# A minibinder against a contractile injection system tube protein

A helical phenylalanine offers its aromatic ring to the binder at this site, among nonpolar and acidic neighbors. It belongs to the target, a *Brevibacillus* protein containing the N-terminal domain of a contractile injection system tube protein.

Target sequence: MMGQEKKAKILVDRNGQGDFKESISVLFNPSEYKVDASNNYSWQKILGQSVPVGMFTSGDIETLSVDLFFDTYEAGVDVRAFTNQVLGLMAVEKKISTPPLCKFVWDSFQFTGVVEKVSQRFTMFLDQGTPVRATLGVTFKGTSVKKSADDIGTAREKVAQQMVNQGDQLHLMAYRSYNDSSKWRNIANANQIDNPRLLKPATTLHVPLVR

Starting binder, 68 residues: PRFTREEARRLLAEMRERAARGEPPTPEMRAVVRALGADMVRNVRAQRDPELNPLFVEMIRVIRERAQ

Predicted complex (target, then binder):
């Protein structure tokens, strides 16, 4: 029985069944990885306001960025024996009409997504031009690979939510949302606010539609 | 594929036995590793083989360790 290896690998699901039967092993573990998460907001300038009003539109898809290093100089092997495997993850699988779903696994860390980008940097060559050293920058896009324009544009269909900024008051928020500061009770009631003078900054309030 | 999983397992086992004795892979062993590598460059089925890929990775590691 081989001992436990804490090597990173890329599991690949090419048939859409979620079984991840294929594996790509790395030659070296990466020295780091970066996971980015972000939200989308629509920012509008309102006449008479010192800062624009932000409307949450959607969460964005997380990305994983990692550099994979390959070196086959001592073996005299074309390094593309490894790098072509990774590059091939960008190709569309006919059976599922998308690039394959991948899972990057390293010890307890897992990230599931598709490869969005591969950049290849070849840095060492044999006499006849065969590359034997490369670094691949790989970006995986998270779980929602077919995010539709409808999802991105649905903010207008949802009841608005607004973050309480430093110095906000309900009547100012009502003026921004309804053009009527007297409707601050609609916001207070929707959020069960008993004391409107005790708004906590960075709290998100539900801003209901009113007639 | 030109190179079978059983052939790869045998080659790696021989390379590891020589490494345990402090001996580098033979020129013949290195030639077979280079041939597998050339096949892996273009052969999508070899690239996707769940057993062949890890074996090839280990062969490259054995060669690198002996070059130290």
């Amino acid at each position: 029985m081989m001992g436990q290896e804490k090597k990173a690998k890329i599991l690949v699901d090419r048939n859409g069944q979620g079984d991840f039967k294929e594996s790509i092993s790395v030659l070296f573990n990466p020295s780091e990885y970066k996971v980015d998460a972000s939200n989308n907001y629509s920012w509008q300038k309102i006449l008479g306001q010192s800062v624009p009003v932000g409307m949450f539109t959607s969460g964005d898809i997380e990305t994983l960025s990692v550099d994979l290093f390959f070196d086959t100089y001592e073996a005299g092997v074309d390094v593309r024996a490894f790098t072509n495997q990774v590059l091939g993850l960008m190709a569309v699988e006919k059976k599922i009409s998308t690039p394959p779903l991948c899972k990057f696994v390293w010890d307890s860390f897992q990230f599931t997504g598709v490869v969005e980008k591969v950049s290849q940097r070849f840095t060492m060559f044999l006499d006849q031009g065969t590359p034997v050293r490369a670094t691949l920058g790989v970006t995986f896009k998270g779980t929602s690979v077919k995010k539709s324009a409808d999802d991105i544009g649905t903010a207008r269909e949802k009841v608005a939510q607004q973050m309480v900024n430093q110095g906000d008051q309900l009547h100012l928020m009502a003026y921004r949302s309804y053009n009527d500061s007297s409707k601050w009770r609609n916001i207070a009631n929707a959020n069960q606010i008993d004391n409107p003078r005790l708004l906590k900054p960075a709290t998100t309030l539900h801003v209901p539609l009113v007639r | 594929p030109r190179f079978t999983r059983e052939e790869a397992r045998r080659l790696l086992a021989e390379m590891r036995e020589r490494a345990a004795r402090g001996e580098p892979p033979t020129p013949e062993m290195r030639a077979v590793v280079r041939a597998l590598g050339a096949d892996m460059v273009r052969n999508v089925r070899a690239q996707r083989d769940p057993e062949l890929n890890p074996l090839f990775v280990e062969m490259i590691r054995v060669i690198r360790e002996r070059a130290q």

The binder approaches this residue, Phe82, and its surroundings mainly with helices 2 and 4. Each round mutates the parent sequence, meaning the best design so far. However believable, the structures and binding effects described here are all computed rather than measured.

## The faces of helices 2 and 4

In round 1, V57I+A67V is predicted to be highly unfavorable to binding. In the parent's helix 4, Val57 rests on target Leu27 and Phe82, and Ala67 on target Glu74. Both side chains grow, but the variant cannot be placed reliably, so the cause remains unclear.

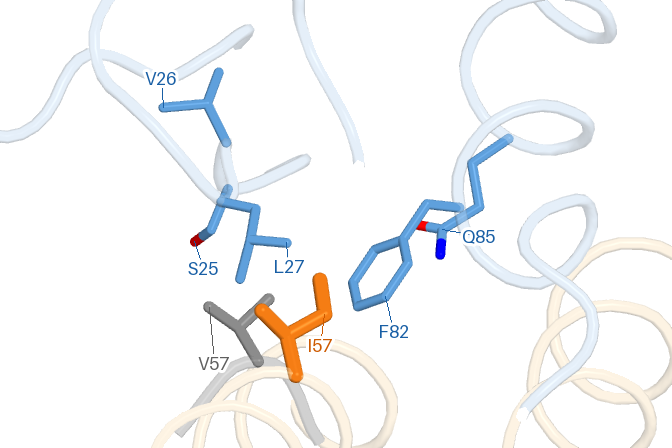
V57I, overlaid on the parent's pose, with the old side chain gray, the new one orange and target residues, including Leu27 and Phe82, blue. Throughout, dashed lines are the polar contacts of just the one model drawn; the text follows the consensus of the predictions, so the two can differ.

The V33Y+R34H change of round 2 seems to hurt predicted binding badly. In helix 2, Val33 grazes target Val77 and Arg34 lies against target Gly76. Two rings may fit poorly here, though no dependable complex emerges to show it.

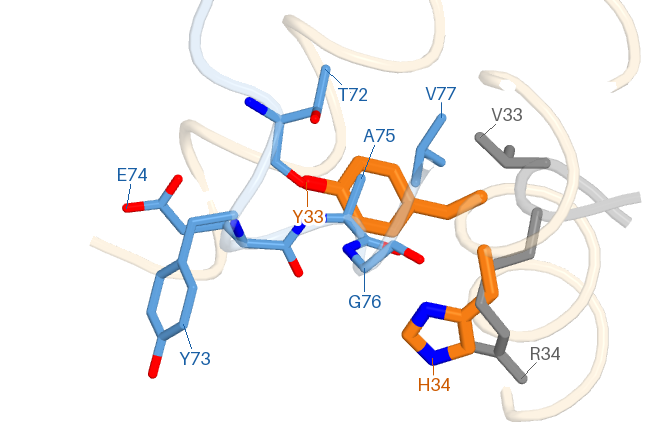
V33Y+R34H, overlaid on the parent's pose, near target Gly76 and Val77.

Round 3 changes the binder by G37Y+R61E, and predicted binding is impaired. Tyr37 reaches target Val77, Ala81 and Phe82, where glycine makes little contact. Glu61 trades arginine's hydrogen bonds to the target backbone for a salt bridge with target Lys7. Binder Arg34 and Arg48 lose some packing, however, perhaps because tyrosine shifts the helices.

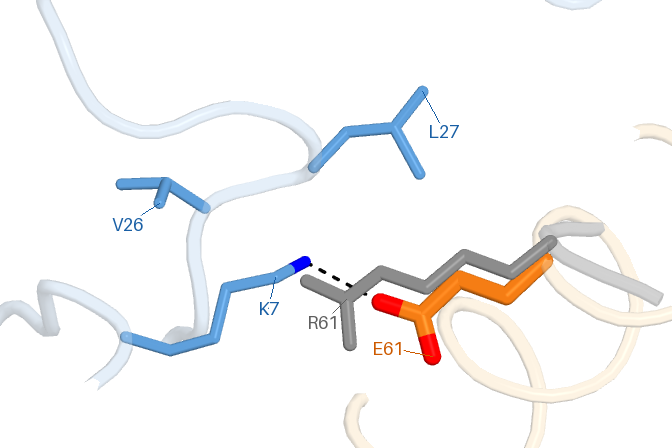
R61E beside target Lys7, Val26 and Leu27.

All told, the E58T+R64M variant of round 4 is expected to bind about as well as the parent, which stays. Binder position 58 makes no lasting contact either way. Met64 keeps arginine's packing on target Phe28 without its salt bridges to target Asp71 and Glu74, suggesting that those bridges add little here.

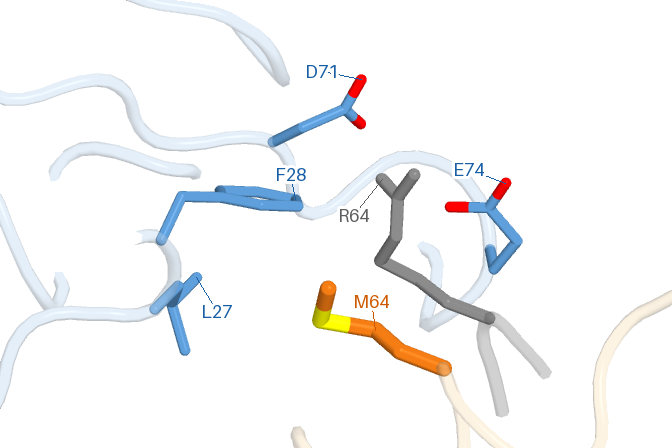
R64M beside target Phe28, Asp71 and Glu74.

## The polar rim and adjoining helices

Placed in the parent sequence in round 5, Q47K+R48S+P54M+I63G appears very unfavorable to computed binding. Ser48 hydrogen-bonds to target Glu22 but forfeits arginine's salt bridge to target Glu93. The other new residues make no stable contact, so packing on target Gln85, Glu74 and Ala75 from positions 47 and 63 disappears.

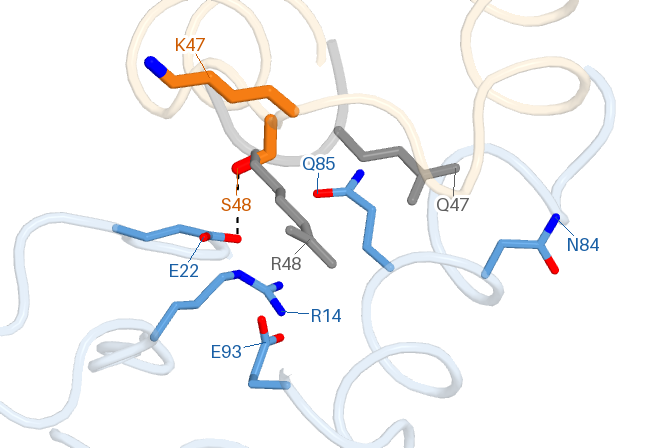
Q47K+R48S among target Arg14, Glu22, Gln85 and Glu93.

In round 6, G37V+N53F+R61V+A67N is predicted to hurt greatly. Phe53 replaces hydrogen bonds to target Ser25 and Gln85 with packing on target Ile24, Phe82 and Gln85, and Val61 nearly loses touch. Val37 meets target Val77 and Asp78, while Asn67 stays on target Glu74. The added packing may not repay the lost polar bonds.

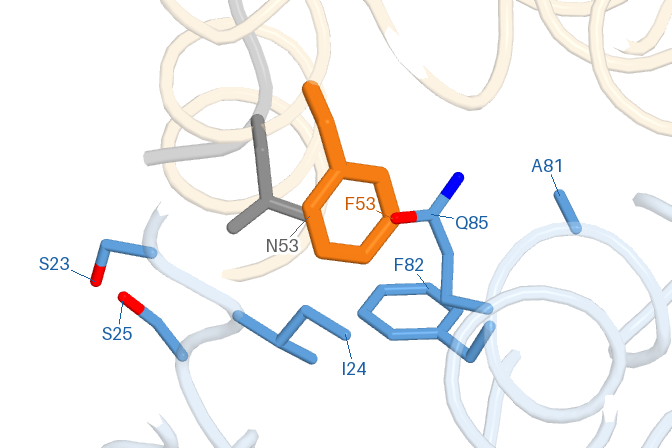
N53F beside target Ile24, Ser25, Phe82 and Gln85.

Round 7 introduces V41E+I63Y. What follows in the prediction is severe impairment, with no trustworthy binding geometry. The parent's Val41 sits against target Asp78, Arg80 and Ala81, where glutamate might be crowded or repelled by the aspartate. Tyrosine could also disturb the fit of binder position 63 on target Glu74 and Ala75.

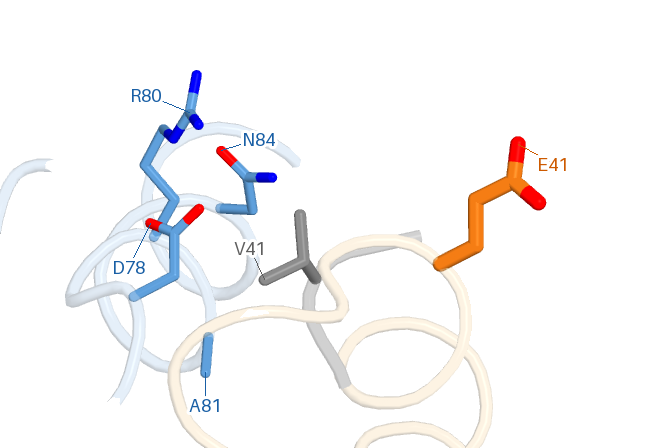
V41E, overlaid on the parent's pose, near target Asp78, Arg80 and Ala81.

Overall, round 8's V33F+N53H+F56Y+R64N variant is modelled to bind far more weakly. The mutations alter binder residues that touch target Ser25, Phe28 and Phe82, among others. With the resulting complex uncertain, contacts cannot explain the loss.

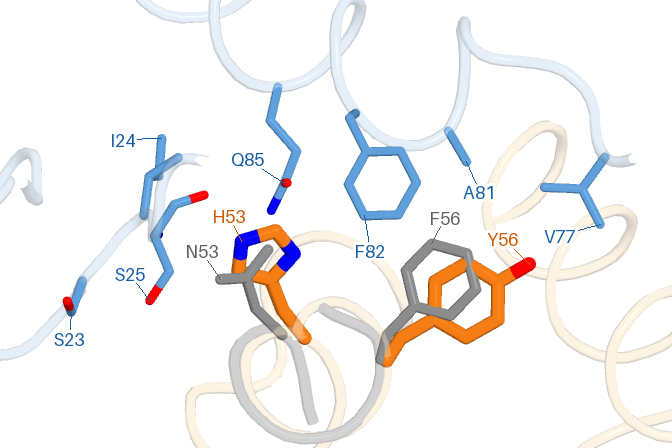
N53H+F56Y near target Ser25, Ala81, Phe82 and Gln85.

## Around target Leu27, Ala81 and Phe82

In round 9, M40K+V57I appears favorable to predicted binding, and the variant becomes the parent sequence. Lys40 retains methionine's contact with target Ala81. Ile57 keeps target Leu27 and Phe82 and extends to Ser25 and Val26, so its extra carbon may improve the fit, although neither mutation is tested alone. Isoleucine is evidently acceptable here, which casts suspicion on A67V in round 1.

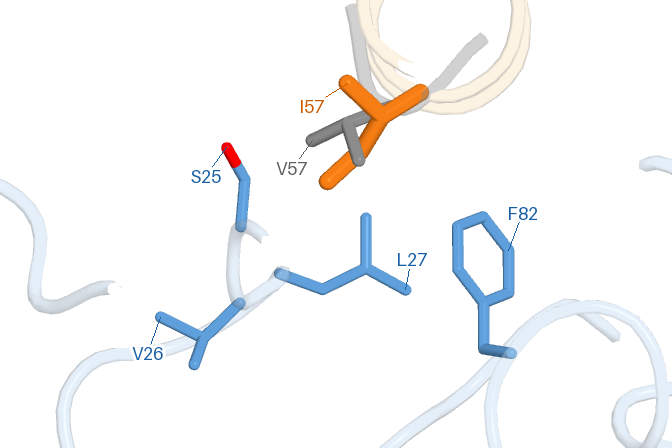
V57I against target Ser25, Val26, Leu27 and Phe82.

The R34L+I60Y+R61N+R64Q change of round 10 sharply hurts computed binding. Leu34 adds contact with target Val77, while Tyr60 leaves target Leu27 and picks up Thr72 and Ala75. Asn61 and Gln64 let go of target Val26 and Phe28, so a loosened hold on that loop may contribute.

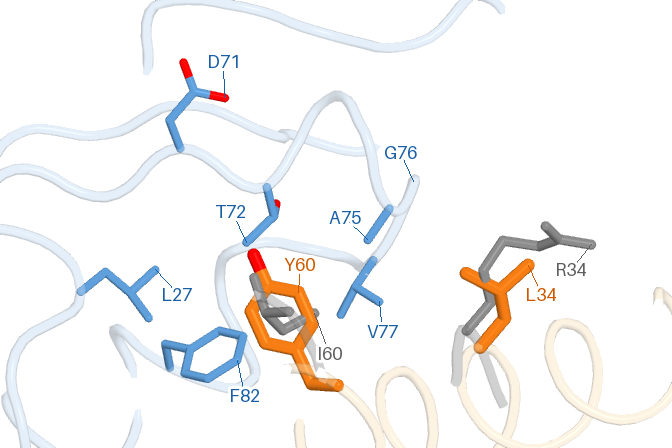
R34L+I60Y near target Leu27, Thr72, Val77 and Phe82.

Round 11 changes the binder by V41A+P54E+F56L+R61E. Predicted binding is enhanced, and all four mutations carry forward. Ala41 keeps valine's packing partners and gains a backbone hydrogen bond to target Asn84. Glu54 bonds to target Ser25, Leu56 holds target Phe82 while releasing Ala81, and Glu61 turns a repulsion with target Lys7 into a salt bridge.

Binder Lys40 also gains hydrogen bonds to target Ala81 and Gln85, possibly because smaller neighbors let it settle. Credit cannot be divided, but the presence of R61E makes G37Y the likelier liability in round 3.

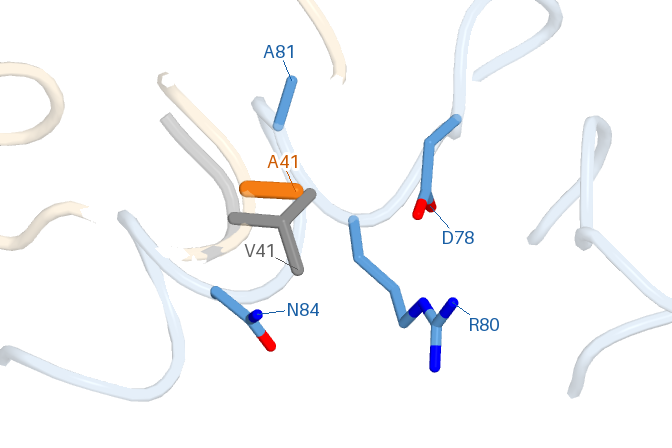
V41A against target Asp78, Arg80, Ala81 and Asn84.

Taken together, G37A+K40D+A41G+R48Q in round 12 gives much weaker predicted binding. Ala37 touches target Val77, but Asp40 loses lysine's hydrogen bonds, and Gly41 and Gln48 disengage. Glycine may also destabilize helix 2, and added negative charge probably suits this acidic site poorly.

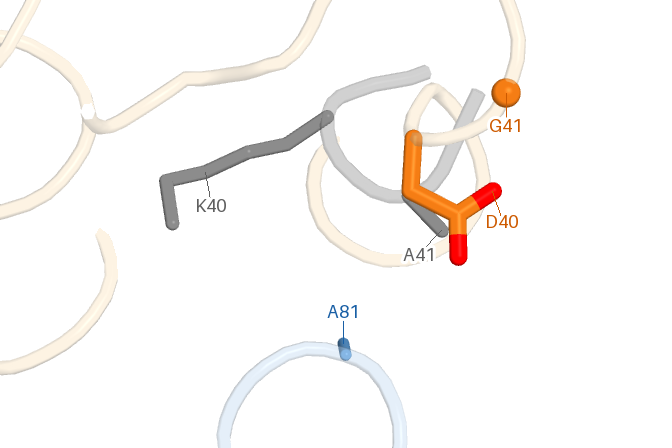
K40D+A41G near target Ala81, with the parent overlaid on the variant's pose.

In round 13, L56Y+A67E seems unfavorable to modelled binding. Tyr56 keeps target Phe82 and adds Val77, yet binder Ala41, Ile57 and Ile60 each lose packing, as though the ring displaces them. Glu67 still touches target Glu74, now pairing like charges.

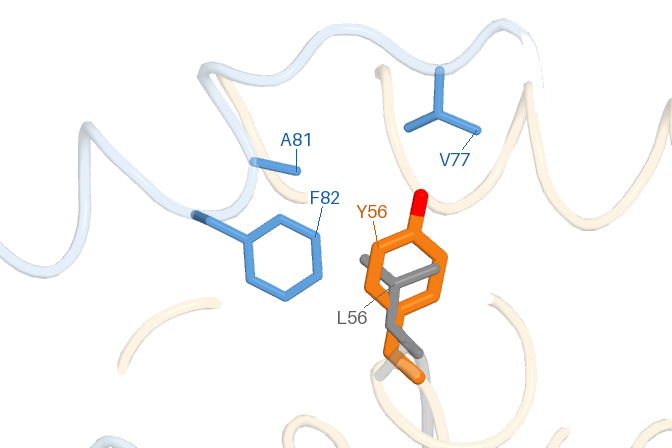
L56Y beside target Val77, Ala81 and Phe82.

## The target's strand and helix edges

Round 14's G37M+K40V+P50N+I63N change is expected to hurt severely. It removes the binder's Lys40 amine and replaces Pro50, which rests on target Glu22, and Ile63, which rests on target Glu74 and Ala75. Methionine may also crowd position 37, but no reliable arrangement is found to separate these possibilities.

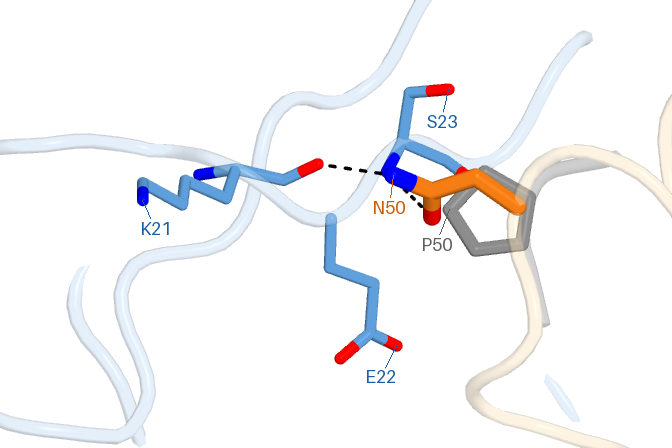
P50N near target Lys21, Glu22 and Ser23.

Round 15 brings K40F+E54P, and a large predicted impairment follows. Phe40 lies on target Ala81 and Gln85 without lysine's hydrogen bonds, while Pro54 gives up the bond to target Ser25. Binder Asn53 regains a bond to that serine's backbone, apparently too little to compensate.

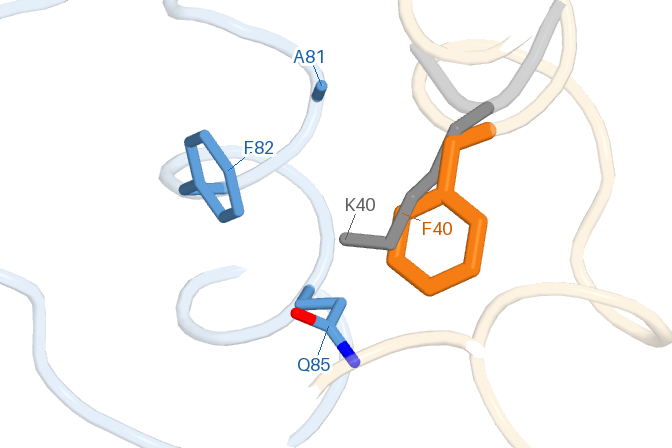
K40F beside target Ala81, Phe82 and Gln85.

All told, the Q47T+I57M variant of round 16 is computed to bind far more weakly. Met57 keeps isoleucine's partners and adds target Val26, though a flexible chain costs more to immobilize. Thr47 loses target Asn84, and binder positions 40 and 47 both stop hydrogen-bonding to target Gln85, a plausible source of the loss.

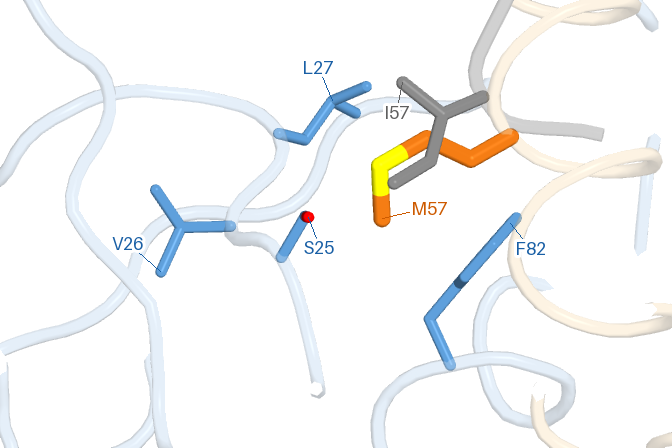
I57M against target Ser25, Val26, Leu27 and Phe82.

In round 17, A41V+I60L+R64G+A67R is predicted to be unfavorable. Val41 loses the backbone bond to target Asn84, Leu60 releases target Ala75, and Gly64 abandons target Phe28 and Asp71. Arg67 takes over the salt bridge to target Glu74, seemingly without making up the difference.

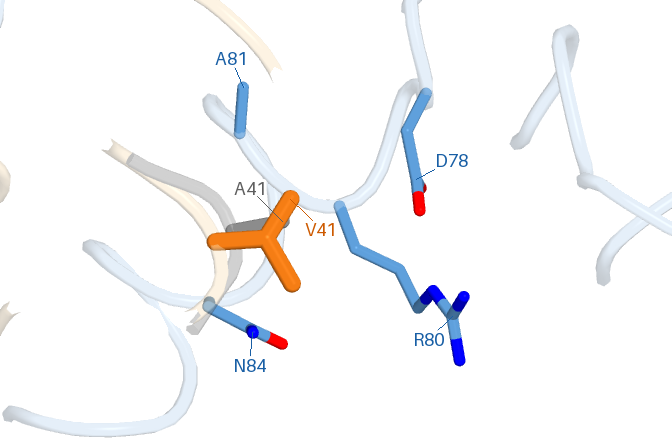
A41V against target Asp78, Arg80, Ala81 and Asn84.

## The interface as a whole

The best design comes from round 11 and carries M40K+V41A+P54E+F56L+V57I+R61E. It is predicted to bind far better than the start, with a confidently modelled interface.

Final sequence: PRFTREEARRLLAEMRERAARGEPPTPEMRAVVRALGADKARNVRAQRDPELNELLIEMIEVIRERAQ

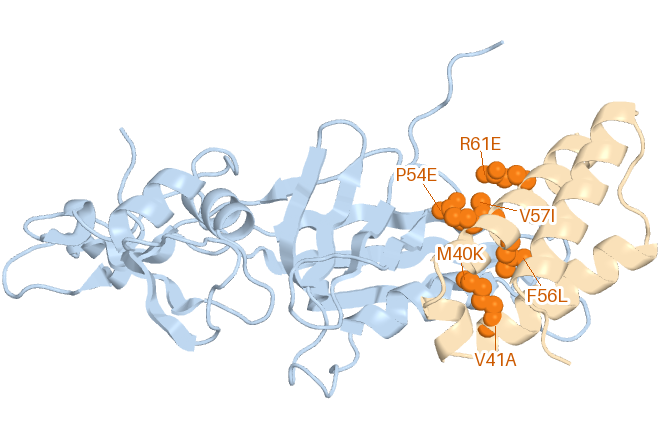
The final complex, with the target pale blue, the binder pale orange and side chains that differ from the start as orange spheres.

The predictions favor an aliphatic core of binder Leu56, Ile57 and Ile60 around target Phe82, extended by Ile63 over target Glu74 and Ala75. In helix 2 they favor small residues, Gly37 and Ala41, facing the target's Val77 to Ala81 stretch.

Around that core, they favor matched polar groups: binder Lys40 and Gln47 at target Gln85, binder Arg48 at target Glu93, binder Glu54 at target Ser25, and binder Glu61 at target Lys7. Binder position 64 seems to need a chain long enough to reach target Phe28 more than it needs a charge.

The predictions argue against enlarging binder position 37, putting tyrosine at 56 or 60, and trading rim hydrogen bonds for nonpolar bulk. Because every round combines mutations, each of these preferences remains an inference.